Shaping a minibinder for a STAS/SEC14 domain protein

Let's begin with a phenylalanine. It sits on a helix of our target, a STAS/SEC14 domain-containing protein from Hymenobacteraceae, with methionines beside it and charged loops nearby. Facing it is a three-helix minibinder of 77 residues. Nobody has made or tested these binders; every structure and outcome here is computed.

Here is the target: MRKTYYASAGLTLDYDQGQKTAYAVWNGFLNSQEFKEATLKCLQLMEEEGVVRWLADNRKMKAIRQADQHWFVENIMPRMLQSTLRRMATLVSEDMFNKMAVDQIMQRIEQPDHLVLRDFNDEAQALAWLMMPLTEQGQRNSKESNG

And here is the starting binder: KKPYEEMTPEEQKEARKQDYELDAKGQDLIRQIQKLLRDNGSIEKIKELMAQLSDVQIGLEIEPTEFLKRLVAQYVN

Computed backbone of the complex, before any changes:
Amino acid sequence: MRKTYYASAGLTLDYDQGQKTAYAVWNGFLNSQEFKEATLKCLQLMEEEGVVRWLADNRKMKAIRQADQHWFVENIMPRMLQSTLRRMATLVSEDMFNKMAVDQIMQRIEQPDHLVLRDFNDEAQALAWLMMPLTEQGQRNSKESNG
Amino acid sequence: KKPYEEMTPEEQKEARKQDYELDAKGQDLIRQIQKLLRDNGSIEKIKELMAQLSDVQIGLEIEPTEFLKRLVAQYVN
């Protein structure tokens, strides 16, 4: 059953223990303190519960300050990439500044073999993809096109 | 100017309101630039809008987006 783990004006973070799936719904602008607190809560959940699937819903999120992008890459990204996470679906922001900031952050990722990241414009498609069996379909569908 | 953590709650509220106003202006500027590019519009007008977009990004404390960087490279060279 999906339960709220953490909530602020800028982030509602829910977790479904049965599916080991987290839902991070971002909203508006976050100052640096709000951003730091929210992303540290995401890591805390990820590490405490062994989260496997992550929905990052950025649709209503606004720009991320440059200093906060740097901080995220240095302090959050390494722990996220070393976590139990196997799939991360991103619902891309309607805000062009956020979309480009997230794209730049993702270009800094050295993606491990066990983690698949994928962008979506449609929530139902993102959820369907997240819930596919993990052993074959997720990896085969994202890697094997033109062999 | 003043770091966000040194602001009063009232100052933080006003800064956030200004962020939303700058963001709305920025999204509109981007749409106008995209339209001019599709329509083979005036390069001089595009440069004017890019300058305004740069001011928005400075106010939001963000670096130029990849979109803006590509447009600048195209028109500088």
């Amino acid at each position: 059953m999906r339960k709220t783990y953490y909530a602020s004006a800028g982030l509602t973070l829910d977790y479904d223990q049965g599916q080991k799936t987290a839902y991070a719904v971002w909203n508006g602008f976050l100052n640096s303190q709000e951003f730091k607190e929210a992303t540290l809560k995401c890591l805390q959940l990820m590490e405490e519960e062994g989260v496997v699937r992550w929905l990052a819903d950025n649709r209503k999120m606004k720009a991320i300050r440059q200093a906060d992008q740097h901080w995220f890459v240095e302090n959050i990204m390494p722990r996220m990439l070393q976590s139990t996470l196997r799939r991360m679906a991103t619902l891309v922001s309607e805000d062009m500044f956020n979309k480009m900031a997230v794209d730049q952050i993702m270009q800094r990722i050295e993606q491990p073999d066990h983690l698949v990241l994928r962008d979506f414009n449609d929530e139902a498609q993102a959820l369907a993809w997240l819930m596919m069996p993990l052993t074959e379909q997720g990896q085969r569908n994202s890697k094997e096109s033109n062999g | 100017k003043k770091p966000y953590e040194e602001m009063t709650p009232e100052e933080q509220k006003e800064a956030r309101k200004q962020d939303y106003e700058l963001d709305a202006k920025g999204q509109d500027l981007i749409r106008q630039i995209q339209k001019l590019l599709r329509d083979n519009g005036s390069i001089e007008k595009i440069k004017e809008l890019m300058a305004q977009l740069s001011d928005v990004q400075i106010g939001l404390e963000i670096e130029p987006t990849e979109f803006l960087k590509r447009l600048v490279a195209q028109y500088v060279n």

That phenylalanine is the target's F97. Each design adds mutations to the best binder so far, which I'll call the baseline. Mutations are always in the binder.

We start with Q27I/E66I. Q27, in helix 1, hydrogen-bonds to the target's D95 and M96 backbone, while E66, in helix 3, grazes target Q104. Provided this pair is present, the binder's hold is predicted to loosen sharply. No reliable bound structure emerges. Isoleucine cannot make glutamine's hydrogen bonds and may fit poorly, but either mutation could be responsible.

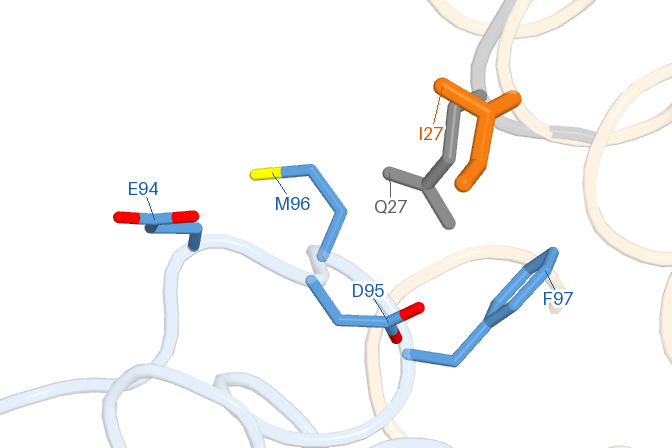
Q27I overlaid on the earlier pose near target D95, M96 and F97, with the old side chain gray, the new one orange and target residues blue. The close-ups each come from a single predicted structure, whose polar contacts are dashed; a bond that most other predictions lack is treated as absent in the text.

Next comes G26P/K69Y. G26, in helix 1, just brushes target F97, and K69, in helix 3, has no lasting contact. By the model's reckoning, this is a far weaker binder than the baseline. It cannot be placed with confidence, so contacts tell us nothing. Proline lacks the backbone hydrogen that a helix relies on, and I suspect it disturbs helix 1.

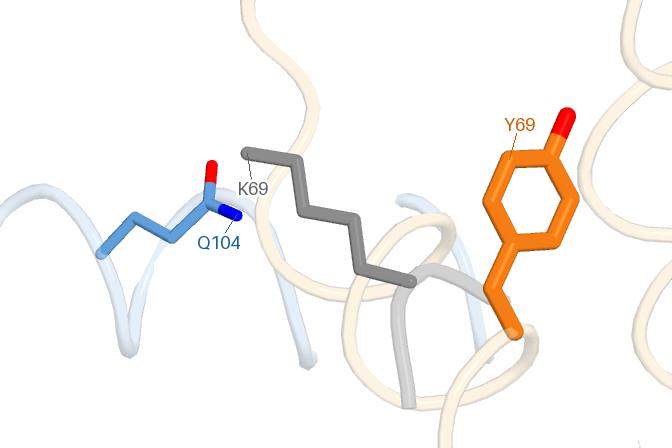
K69Y overlaid on the earlier pose, with target Q104.

Now take D23W/L53F. D23, in helix 1, rests against target F29 and forms a salt bridge with target K62; L53, in helix 2, leans on target F97. Against the baseline, this design loses heavily on predicted affinity. Its position on the target is uncertain. Both replacements are bulkier and tryptophan has no charge, so crowding and a lost salt bridge are plausible causes.

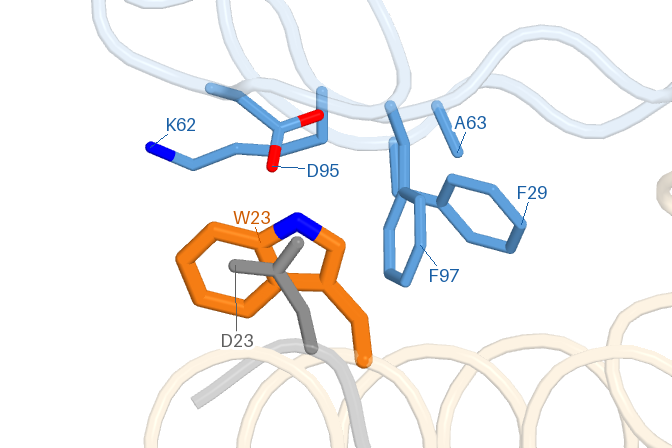
D23W with target F29, K62, D95 and F97.

In E63H/T65S, we change a loop glutamate that lies against target Q66 and a helix 3 threonine that meets target F97 and M100. Here is the call: predicted binding is far down. There is no dependable complex to inspect. Serine lacks threonine's methyl group, which might cost some nonpolar contact, though histidine could matter too.

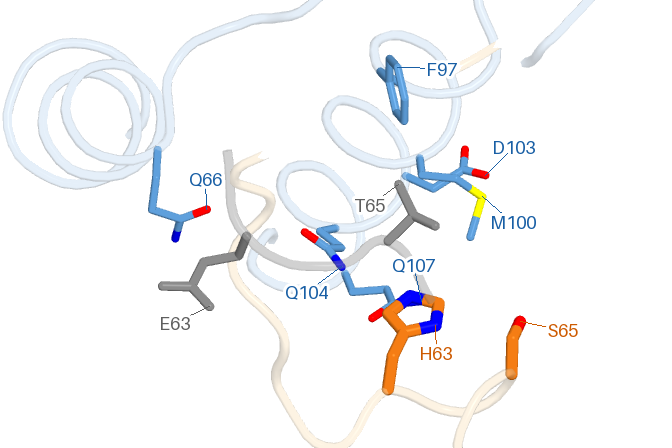
E63H/T65S overlaid on the earlier pose near target Q66, F97 and M100.

Q27M/V76I replaces the glutamine bonded to target D95 and M96, along with a helix 3 valine that has no regular target partner. With both present, the hold is expected to loosen greatly. The model settles on no convincing arrangement, leaving the loss unexplained. Our baseline is still the starting binder.

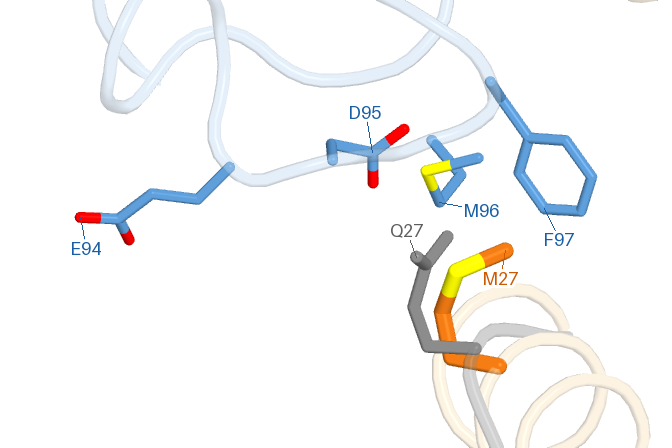
Q27M overlaid on the earlier pose beside target D95, M96 and F97.

Consider I62L/E66P. I62, in the loop after helix 2, sits against target A63 and F97, and E66 is the residue grazing target Q104. By the model's reckoning, this is a much stronger binder, and it becomes the baseline. L62 keeps the old partners and adds target R65. The binder's E63 gains a backbone hydrogen bond to target Q66, and its L71 reaches target M100. Leucine may fit the loop better, while proline, often comfortable near the start of a helix, may steady helix 3. We cannot divide the credit.

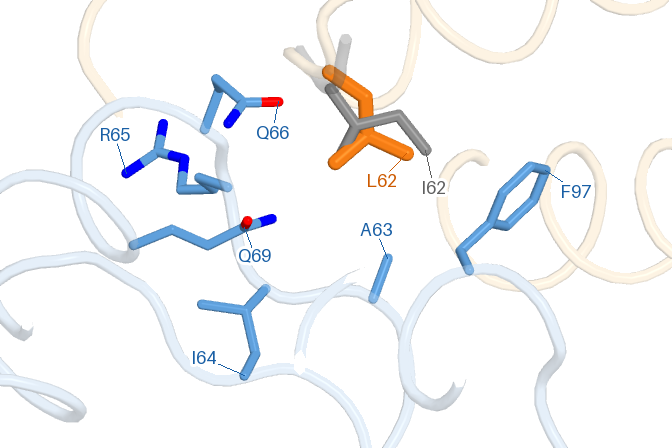
I62L with target A63, R65, Q66 and F97.

On that background comes Q57W/R70T. Q57, in helix 2, contacts target F97, and R70, in helix 3, hydrogen-bonds to target Q107. Against the baseline, the pair loses badly on computed affinity. W57 only skims F97, T70 has no stable partner, and the binder's L71 leaves target M100. Threonine is probably too short to stand in for arginine, and the large new ring seems to bring no useful packing.

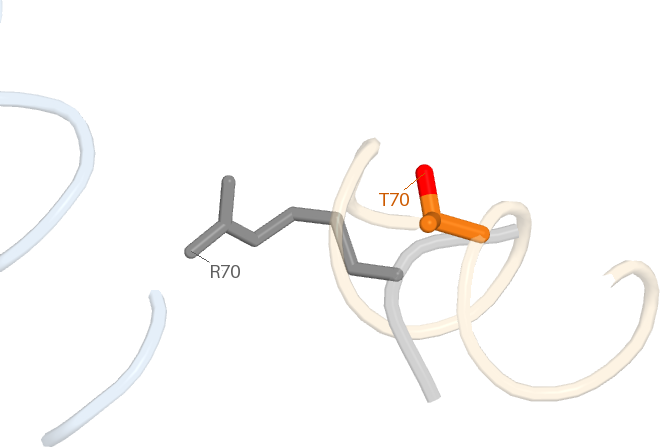
R70T, with the old binder overlaid on the new pose and no target residue near enough to draw.

Then there is I30L/E63S. I30, in helix 1, touches target M96 and F97, and E63 meets target Q66. The call here is that predicted binding is down. Both replacements keep those contacts, and the binder's Q34 gains M96, but its L62 and L71 lose target R65 and M100 respectively. A small shift in seating may cost more than it gains.

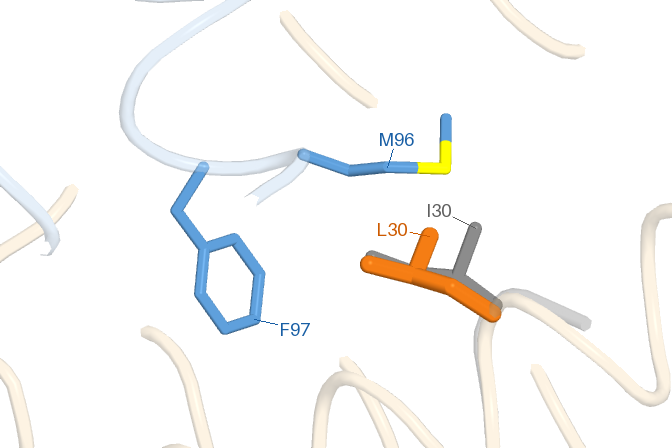
I30L with target M96 and F97.

D19F/E63S repeats that serine beside target Q66 and replaces a helix 1 aspartate lying against target F29. Provided both are present, the modelled hold loosens drastically. No trustworthy placement is found. Two phenylalanines can pack well together, but there may be no room here, and the serine remains a suspect as well.

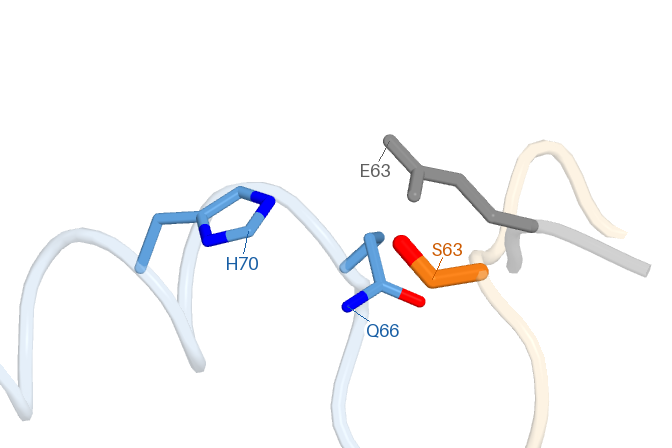
E63S overlaid on the earlier pose, with target Q66 and H70.

Look now at I30M/F67Y. I30 touches target M96 and F97, and F67, in helix 3, covers both of those and target M100. The model reckons this a weaker binder than the baseline. M30 keeps its partners, but Y67 has no persistent contact, and the binder's L71 loses M100 while its T65 picks it up. Tyrosine's hydroxyl may be unwelcome on so greasy a patch.

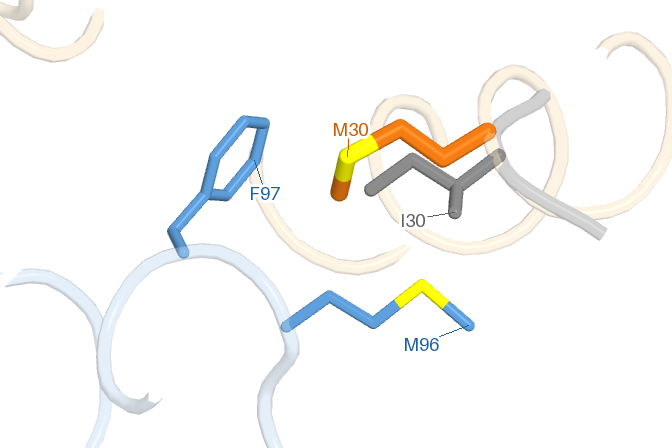
I30M with target M96 and F97.

We return to the glutamine facing target D95 and M96 with Q27M/E61D. The loop residue E61 forms a salt bridge with target R65 and a backbone-to-backbone hydrogen bond with target Q66. Against the baseline, this design roughly ties on predicted affinity, and it is not carried forward. M27 trades hydrogen bonds for packing against target D95, M96 and F97. D61 loses the salt bridge but keeps the backbone bond. Perhaps packing offsets the polar losses. Methionine at 27 can evidently be tolerated, though both its companion mutation and the baseline differ from its earlier appearance.

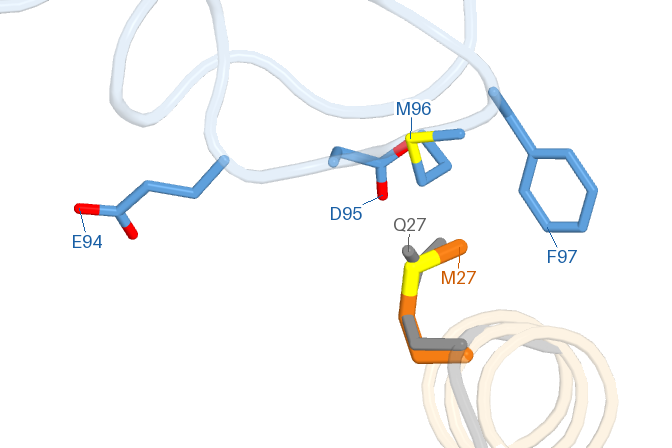
Q27M with target E94, D95, M96 and F97.

D19I/Q27R changes two helix 1 residues, the aspartate against target F29 and that same glutamine at target D95 and M96. Here is the call: computed binding is steeply down. You might expect arginine to pair with D95, but no credible complex supports that idea. It may be too long for the space, or isoleucine at 19 may be the trouble.

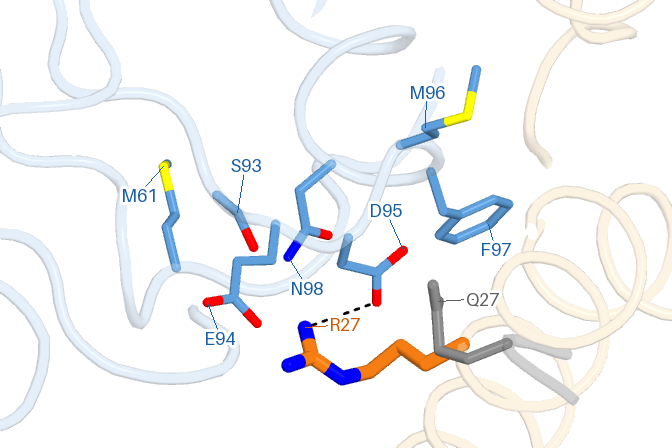
Q27R with target residues including E94, D95, M96 and F97.

Next is V56A/L62Q. V56, in helix 2, touches target F97, and L62 nestles against target A63, R65 and F97. With these mutations in place, the hold is predicted to slacken severely. The bound arrangement is unresolved. One change shrinks a nonpolar side chain and the other puts in a polar one, so both probably weaken the covering over F97.

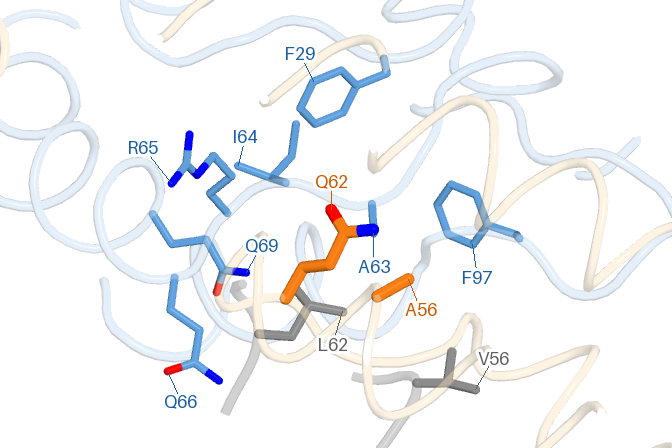
V56A/L62Q with target F29, A63, R65 and F97.

Now for R16A/Q57M. R16, in helix 1, lies against target F29 and hydrogen-bonds to its backbone, while Q57 contacts target F97. By the model's reckoning, this is a stronger binder, and both mutations join the baseline. A16 makes no consistent contact, M57 rests on F97, and the binder's V56 slips off that ring. Flexible, nonpolar methionine may suit F97 better than glutamine or bulky tryptophan does, and alanine may stabilize its helix. Neither is tested alone.

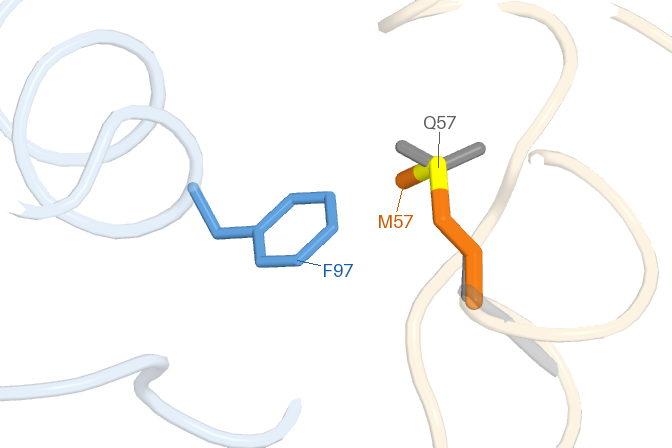
Q57M with target F97.

From there we try L53I/E63K, changing the leucine on target F97 and the glutamate at target Q66. Against the baseline, it about ties on modelled affinity, so the baseline stays. I53 barely reaches F97, but the binder's V56 regains it, possibly compensating. K63 keeps both the packing and the backbone hydrogen bond with Q66, which suggests that charge is not the main requirement there.

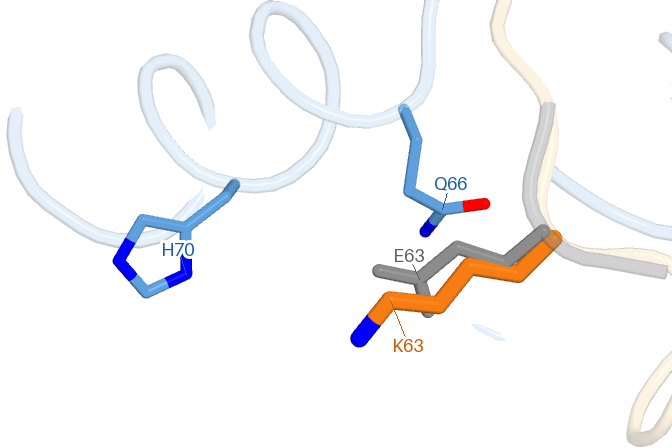
E63K with target Q66 and H70.

Take D23Q/L62V. D23 touches target F29 and pairs with target K62, but also lies near the like charge of target D95. L62 contacts target A63, R65 and F97. The call is that predicted binding is far down. Q23 hydrogen-bonds to D95 and meets K62 and F97, without the salt bridge. V62 only brushes the target's loop, and the binder's L71 loses target M100. Any relief from repulsion seems outweighed by the lost charge pair, the shorter side chain at 62, or both.

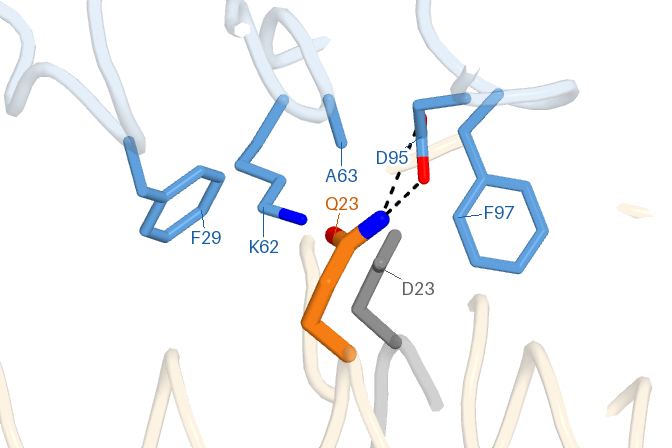
D23Q with target F29, K62, D95 and F97.

In E5H/Q27T, we replace a glutamate in the binder's opening loop, which grazes target N31 and Q33, and the glutamine bonded to target D95 and M96. Provided both changes are present, the hold is expected to loosen. H5 just skims Q33, T27 only grazes target F97, and the binder's L71 comes off target M100. Threonine looks too short to supply either glutamine's hydrogen bonds or methionine's packing.

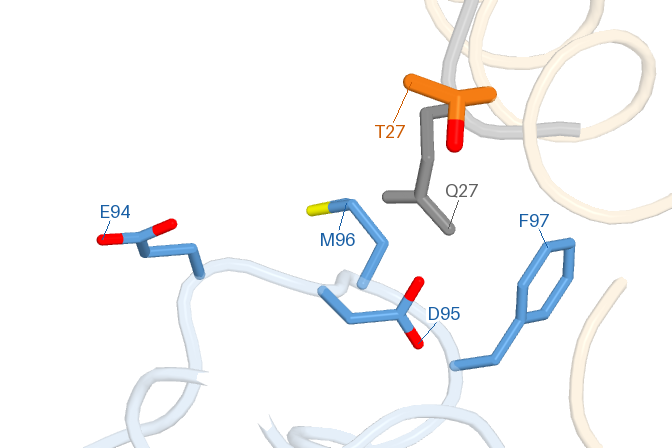
Q27T with target D95, M96 and F97.

E5I/L53F changes that same glutamate near target N31 and Q33, plus the leucine on target F97. The model reckons this a far weaker binder than the baseline. I5 hardly reaches Q33. F53 meets target M96 and F97, and the binder's F67 gains M96. However, its Q27 loses the D95 packing and the M96 backbone bond, and its I30 loses F97. The ring may wedge helix 1 away, which would also fit the earlier design containing L53F.

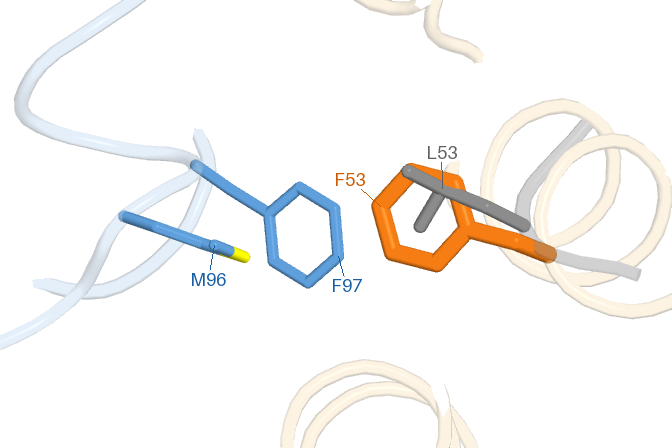
L53F with target M96 and F97.

The best design overall therefore carries R16A/Q57M/I62L/E66P. It has a confidently modelled interface and is predicted to bind far better than the start.

Here is its sequence: KKPYEEMTPEEQKEAAKQDYELDAKGQDLIRQIQKLLRDNGSIEKIKELMAQLSDVMIGLELEPTPFLKRLVAQYVN

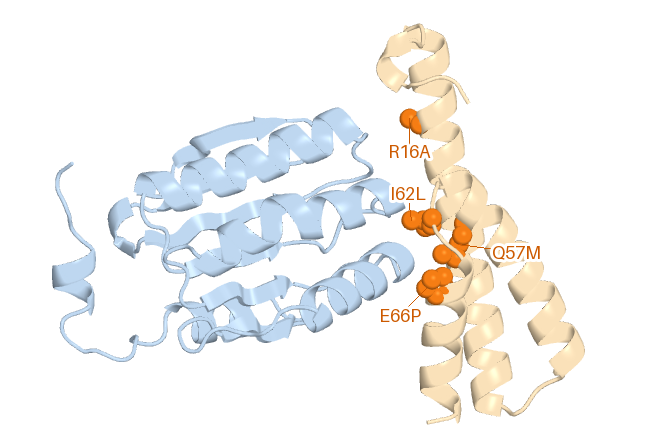
The whole final complex, with the target pale blue, the binder pale orange and the side chains of R16A/Q57M/I62L/E66P as orange spheres.

So what does this target want? Because the mutations come in pairs, each preference is an inference. The predictions favor a snug, nonpolar surround for target F97, built from the binder's I30, L53, M57, L60, L62 and F67. They favor leucine at 62 together with proline at 66, and a helix 3 that brings F67, a long R70 and L71 onto target M100.

Around that core, they favor binder D19 and Y20 against target F29, an aspartate at 23 for target K62, and a glutamine at 27 for target D95 and the M96 backbone, with methionine tolerated in one setting. The binder's loop at 61 and 63 should keep its backbone hydrogen bonds to target Q66, and a long side chain of either charge appears acceptable at 63. The predictions argue against proline inside helix 1, large rings at 19, 23, 53 or 57, tyrosine at 67, short or polar residues at 62, and isoleucine, threonine or arginine at 27.